# A nanobody against a Bacillaceae DUF5082 protein

The target was a DUF5082 domain-containing protein from Bacillaceae, possibly a single domain of it, and the binder was a nanobody. All structures and binding outcomes described here were computed, not measured.

Target sequence: MGLYSELNSIQSVIHSRSRDIQEKISRLREAKYAIMSEQSQLLNEIKQIQQPELHTNWVGPRSDDYDAERESALQAMREIGHENYDEYVSSIESKIHLLEAQQSAVSFYGTLANDAEYLLSKGEDFYEQVSDKISDLKGRLF

Starting nanobody: QVQLQESGGGLVQAGGSLRLSCAASGSTSGIDAMGWYRQAPGKQREFVAISPGTSTHYAGSVKGRFTISRDNAKNTVYLQMNSLEPEDTAVYYCNVEIGPARYWGQGTQVTVSA

Here is the predicted structure of the unmutated complex.
Amino acid sequence: MGLYSELNSIQSVIHSRSRDIQEKISRLREAKYAIMSEQSQLLNEIKQIQQPELHTNWVGPRSDDYDAERESALQAMREIGHENYDEYVSSIESKIHLLEAQQSAVSFYGTLANDAEYLLSKGEDFYEQVSDKISDLKGRLF
Amino acid sequence: QVQLQESGGGLVQAGGSLRLSCAASGSTSGIDAMGWYRQAPGKQREFVAISPGTSTHYAGSVKGRFTISRDNAKNTVYLQMNSLEPEDTAVYYCNVEIGPARYWGQGTQVTVSA
Repeated sequence: MGLYSELNSIQSVIHSRSRDIQEKISRLREAKYAIMSEQSQLLNEIKQIQQPELHTNWVGPRSDDYDAERESALQAMREIGHENYDEYVSSIESKIHLLEAQQSAVSFYGTLANDAEYLLSKGEDFYEQVSDKISDLKGRLF
Repeated sequence: QVQLQESGGGLVQAGGSLRLSCAASGSTSGIDAMGWYRQAPGKQREFVAISPGTSTHYAGSVKGRFTISRDNAKNTVYLQMNSLEPEDTAVYYCNVEIGPARYWGQGTQVTVSA
């Protein structure tokens, strides 16, 4: 009676935690790809600004100075677009990897709980083993 | 291991259309996202489109012209490419994500002539 109730409670916690982790991973993946799409949009807009006026009427040193300053500003914008967005994507990927490791651990706890449930079903000869497994699972979960 | 087989590339005139396909086989349980990247000569590989489920995301340069879709029963992703421009000329690579792993196809050449 007490062992069945404790094990059911543990299994419920495991399933709820697994669902919550899966939902977090899914949301982070969507955020990652939305950020990648935004980065691509920015870099595309930068390319459109870069198109030079090859046949402009102003020529000489001022035209060269203007192009040099414009290219320097565009290069800085490309660096920001690449480095900041890449860093953001990398941070999200790191969080996903951490959650995937937690998911693997929670999945393993599920197999331990299933083993305990099997032993519990075999009768009183196994109750001490089941009690030990429940205690171990509580230590991992709490 | 996952194997990716791309098809549908080729030579097309500007304004034309192509449809790329990529079929995943092997250990395909748990595919999280399928998508397309491309690499033009002398340039870095760039994002084109990806589908991490039923949602879709596109690069700015292809939005409105390209459409990504998936057939999850066949583990296949498609890229419908309309209004093609010479700047779309590249090797197109299929990409599949399963957890932390990323798998790449060999690529299929798309050439858009003026």

Residues are numbered sequentially along each chain, not by an antibody scheme. The starting design sat against a helical surface of the target. Its CDR2 lay along target residues E30, Y33, A34 and S37, while framework F47 and G60 reached the target's M36, S37 and S40. D32 in CDR1 formed a salt bridge with target R29, and CDR3 met target R29, K32 and Y33.

Each variant was made from, and compared with, the best design so far, called the reference. Mutations always refer to the nanobody.

## 1. G99Q

G99, in CDR3, hydrogen-bonded through its backbone to target R29. With glutamine there, predicted binding was far weaker, and the nanobody could not be placed reliably. Glutamine may have disturbed the loop without offering a compensating contact, but no dependable structure was available to show this.

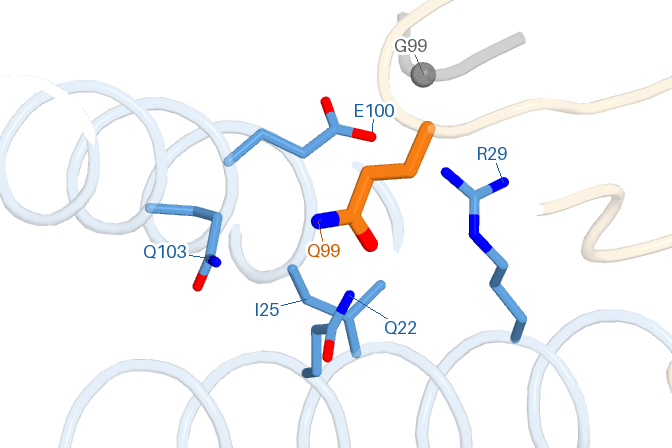
G99Q near target R29, E100 and Q103, with the old side chain in gray, the new one in orange and target residues in blue. Throughout, dashed lines are the polar contacts of just the one model drawn; the description keeps to bonds found in a majority of the models.

## 2. G99S

Serine was tried at the same glycine, whose backbone bonded to target R29. Predicted binding was essentially unchanged, and the reference stayed. S99 made a hydrogen bond to target E100 in place of the one to R29, apparently an even trade.

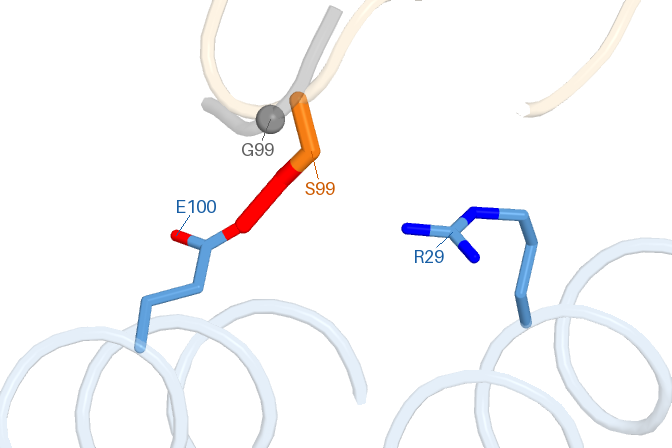
G99S with target R29 and E100.

## 3. Y58D + E97D

Y58, in CDR2, made a backbone hydrogen bond to target S37. E97, in CDR3, formed a salt bridge with target K32 and a hydrogen bond with target Y33. The double mutant scored far below the reference and had no trustworthy binding geometry. This variant alone could not show which mutation was responsible.

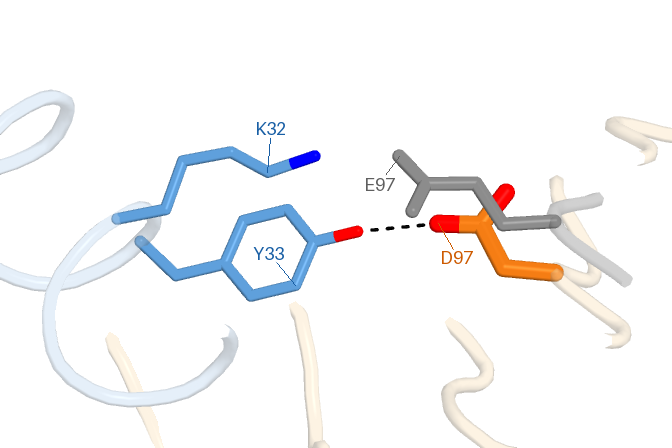
E97D, one of the paired mutations, with target K32 and Y33.

## 4. E97A

Alanine removed the carboxylate with which E97 engaged target K32 and Y33. The mutation was predicted to impair binding severely, leaving the nanobody's placement uncertain. A methyl group can make neither a salt bridge nor a hydrogen bond, so their loss was the likely cause.

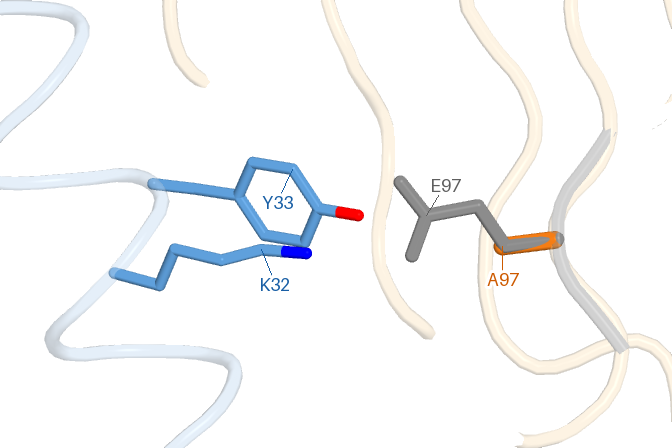
E97A laid onto the earlier design's pose, with target K32 and Y33.

## 5. E97D

On its own, this mutation kept the charge facing target K32 and Y33 but shortened the side chain by a methylene group. The variant came out far behind in the prediction, again without a reliable complex. Charge alone seemed insufficient: the carboxylate probably needed the reach of glutamate. E97D could therefore account for the third variant's result, leaving the effect of Y58D unknown.

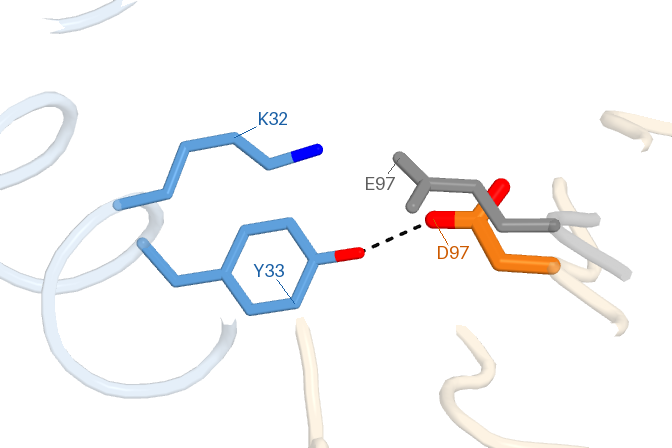
E97D with target K32 and Y33.

## 6. H57L

H57, in CDR2, hydrogen-bonded to target E30 and rested against target Y33 and A34. Leucine greatly reduced predicted binding, and no convincing arrangement emerged. Its branched aliphatic side chain was probably a poor substitute for a flat aromatic ring on this patch.

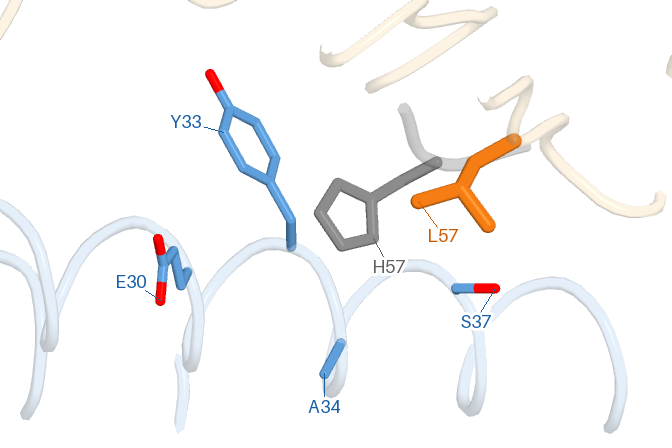
H57L with target E30, Y33, A34 and S37.

## 7. I50F + G99H

I50, in CDR2, lay against target Y33, and the backbone of G99 bonded to target R29. With rings at both positions, the variant scored far below the reference and could not be docked with confidence. Crowding near target Y33 was one possibility, but neither mutation was tested alone.

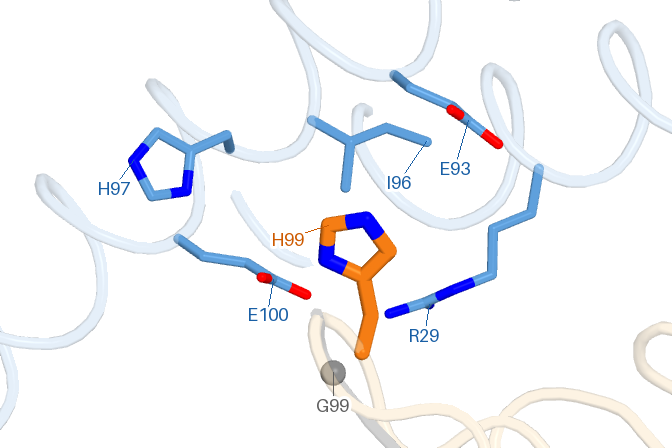
G99H, one of the paired mutations, near target R29, H97 and E100.

## 8. A59L

A59, in CDR2, only grazed target S40. Predicted binding was much weaker with leucine, and the binding mode became uncertain. The neighbouring nanobody residues, Y58 and G60, both bonded to the target through their backbones, so this close approach may have left little room for bulk.

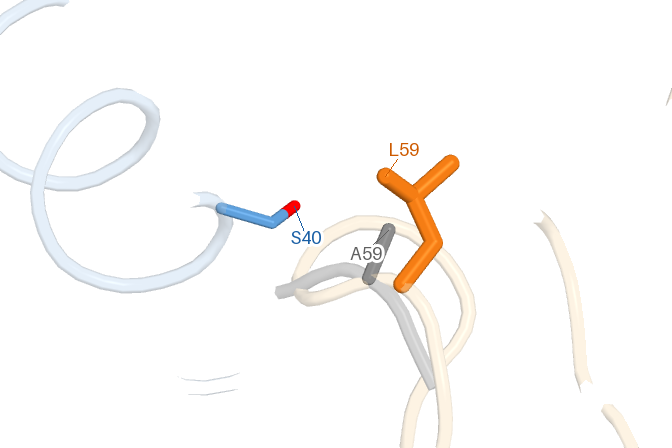
A59L beside target S40.

## 9. H57Y

Tyrosine replaced the histidine that bonded to target E30 and touched target Y33 and A34. Predicted binding was improved, and this variant became the reference. Y57 kept those interactions and extended its contact to target S37, while nanobody E97 gained close contact with target Y33. The larger ring probably covered the helix surface more fully.

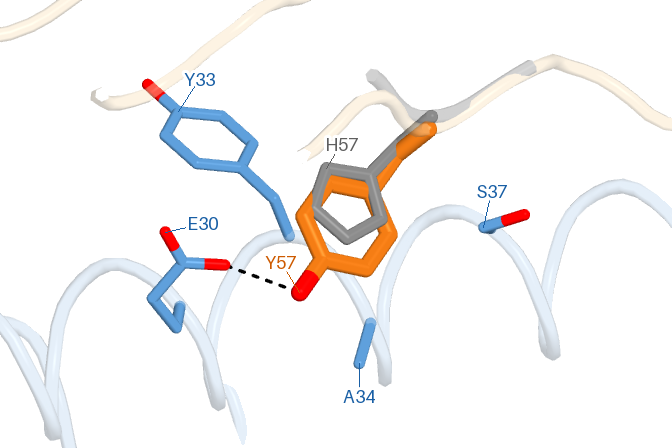
H57Y with target E30, Y33, A34 and S37.

## 10. P100I

In the reference, now carrying H57Y, P100 of CDR3 leaned against target E100. The isoleucine variant came out ahead in the prediction, and the mutation was carried forward. I100 touched both H97 and E100 of the target, and the model regained the backbone hydrogen bond from G99 to target R29 seen at the start. Broader nonpolar contact may have helped, as may releasing the loop from proline's constraint.

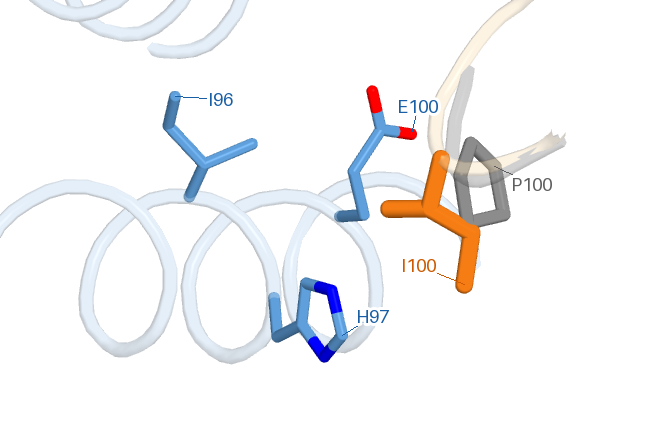
P100I with target I96, H97 and E100.

## 11. I50G + G99R

These mutations were added to H57Y + P100I, at the isoleucine touching target Y33 and the glycine bonded to target R29. The variant scored above the reference and replaced it.

R99 kept the backbone bond to target R29. It also lay along target E100, formed a salt bridge with it, and hydrogen-bonded to that residue's backbone and to target S104. G50 made little contact with target Y33, but nanobody A33 and F47 now met that ring. Against these gains, Y57 lost some packing with target E30, and nanobody D32 came near the like-charged target E100.

Arginine's length and positive charge plausibly suited target E100 in a way that glutamine did not, while glycine may have let target Y33 settle closer. Neither mutation was isolated, so the credit belonged to the pair.

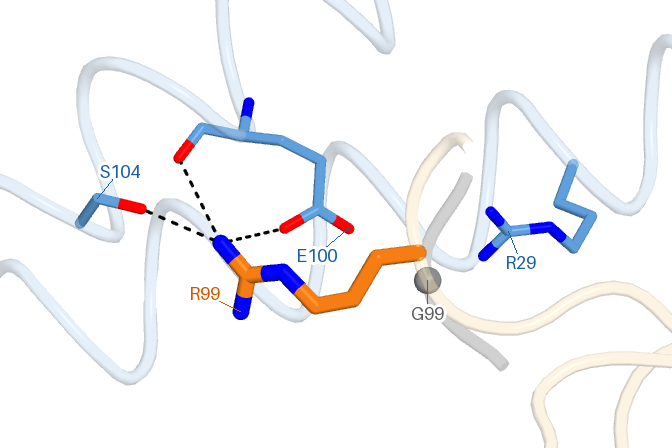
G99R, one of the paired mutations, with target R29, E100 and S104.

## 12. Y57F

Phenylalanine removed the hydroxyl from Y57, which bonded to target E30 and covered target Y33, A34 and S37. The variant scored about level with the reference, so tyrosine was retained. F57 lost the hydrogen bond but kept the other contacts. Together with the leucine result, this suggested that the aromatic ring mattered more than the bond to E30.

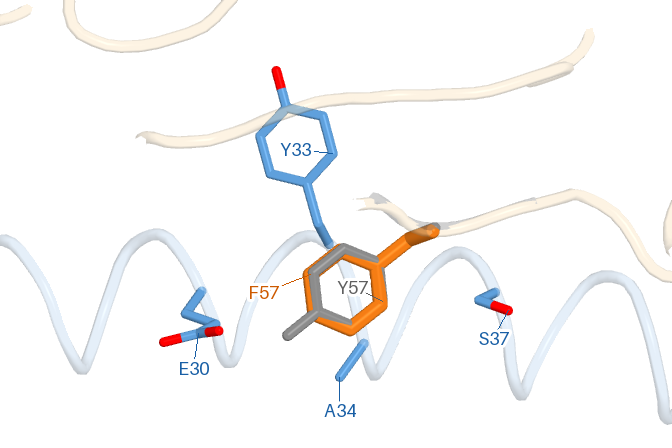
Y57F with target E30, Y33, A34 and S37.

## 13. S55R

S55, in CDR2, hydrogen-bonded to target E30. Arginine left predicted binding about the same and was not adopted. R55 rested against E30 without forming a salt bridge, so the opposite charges apparently brought no net advantage.

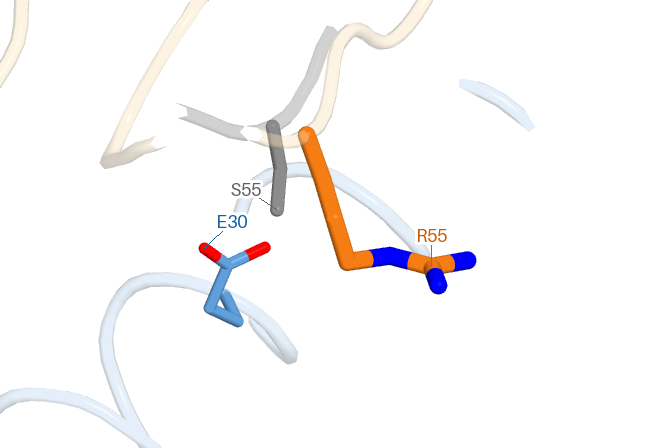
S55R beside target E30.

## 14. A59V

Valine replaced the alanine that lightly brushed target S40. Predicted binding was reduced, and the reference stood. V59 made fuller contact with S40, but the backbone bond from G60 to that residue disappeared, as did the contact between Y57 and target S37. The added bulk probably wedged this segment away from the helix, consistent with the leucine result here.

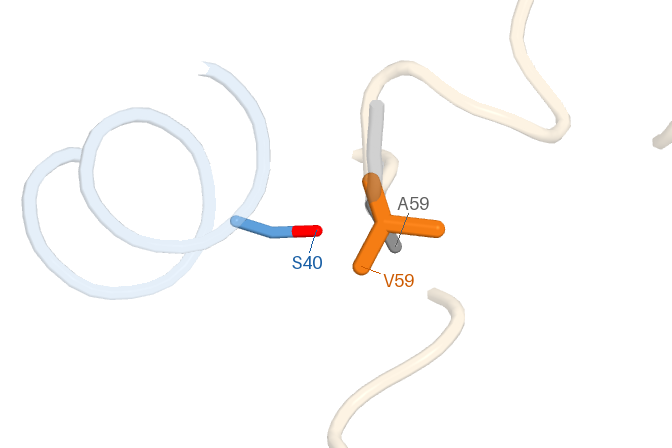
A59V beside target S40.

## 15. P52L

P52, in CDR2, nestled against target R29, E30 and Y33. With leucine, the variant came out behind in the prediction and was set aside. L52 still touched R29 and E30 but no longer Y33, and both S55 and Y57 lost their hydrogen bonds to target E30. Nanobody D32 moved away from target E100, but nanobody R102 approached the like-charged target K32. Proline's compact, rigid ring probably helped hold CDR2 in position.

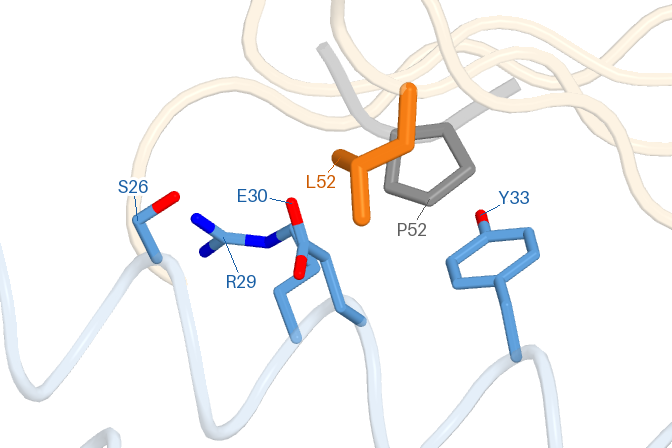
P52L with target S26, R29, E30 and Y33.

## What the target wants from a binder

The best design carried I50G + H57Y + G99R + P100I. It scored far above the starting nanobody, and its interface was predicted with confidence.

Final nanobody: QVQLQESGGGLVQAGGSLRLSCAASGSTSGIDAMGWYRQAPGKQREFVAGSPGTSTYYAGSVKGRFTISRDNAKNTVYLQMNSLEPEDTAVYYCNVEIRIARYWGQGTQVTVSA

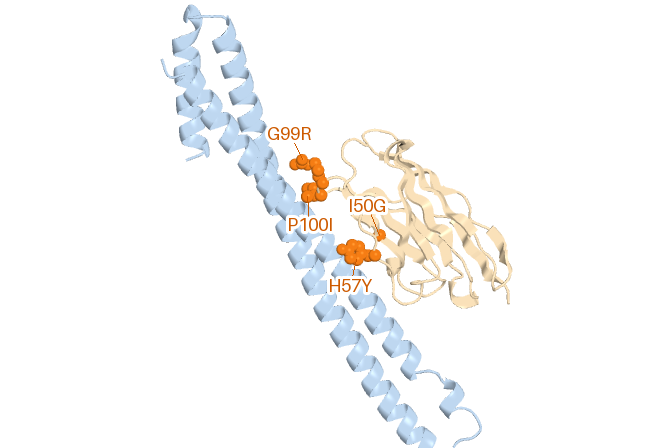
The final complex, with the target in pale blue, the nanobody in pale orange and the side chains that differ from the start as orange spheres.

The predictions favored an interface centred on target Y33, surrounded by nanobody A33, F47, P52, Y57 and E97. Position 97 called for glutamate, which in the final model formed salt bridges with target R29 and K32 and a hydrogen bond with Y33. Position 57 called for an aromatic ring, with tyrosine and phenylalanine about equal. Proline was preferred at 52, and alanine at 59, where the neighbouring backbone bonded to target S37 and S40.

Toward target H97, E100 and S104, the predictions favored isoleucine at nanobody position 100 and arginine at 99, the latter tested only with glycine at 50. Position 55 accepted serine or arginine. Nanobody D32 kept its salt bridge with target R29 but was never varied.

The predictions argued against shortening or neutralizing nanobody E97, adding bulk at 59, leucine at 52 or 57, glutamine at 99, and the combination I50F + G99H.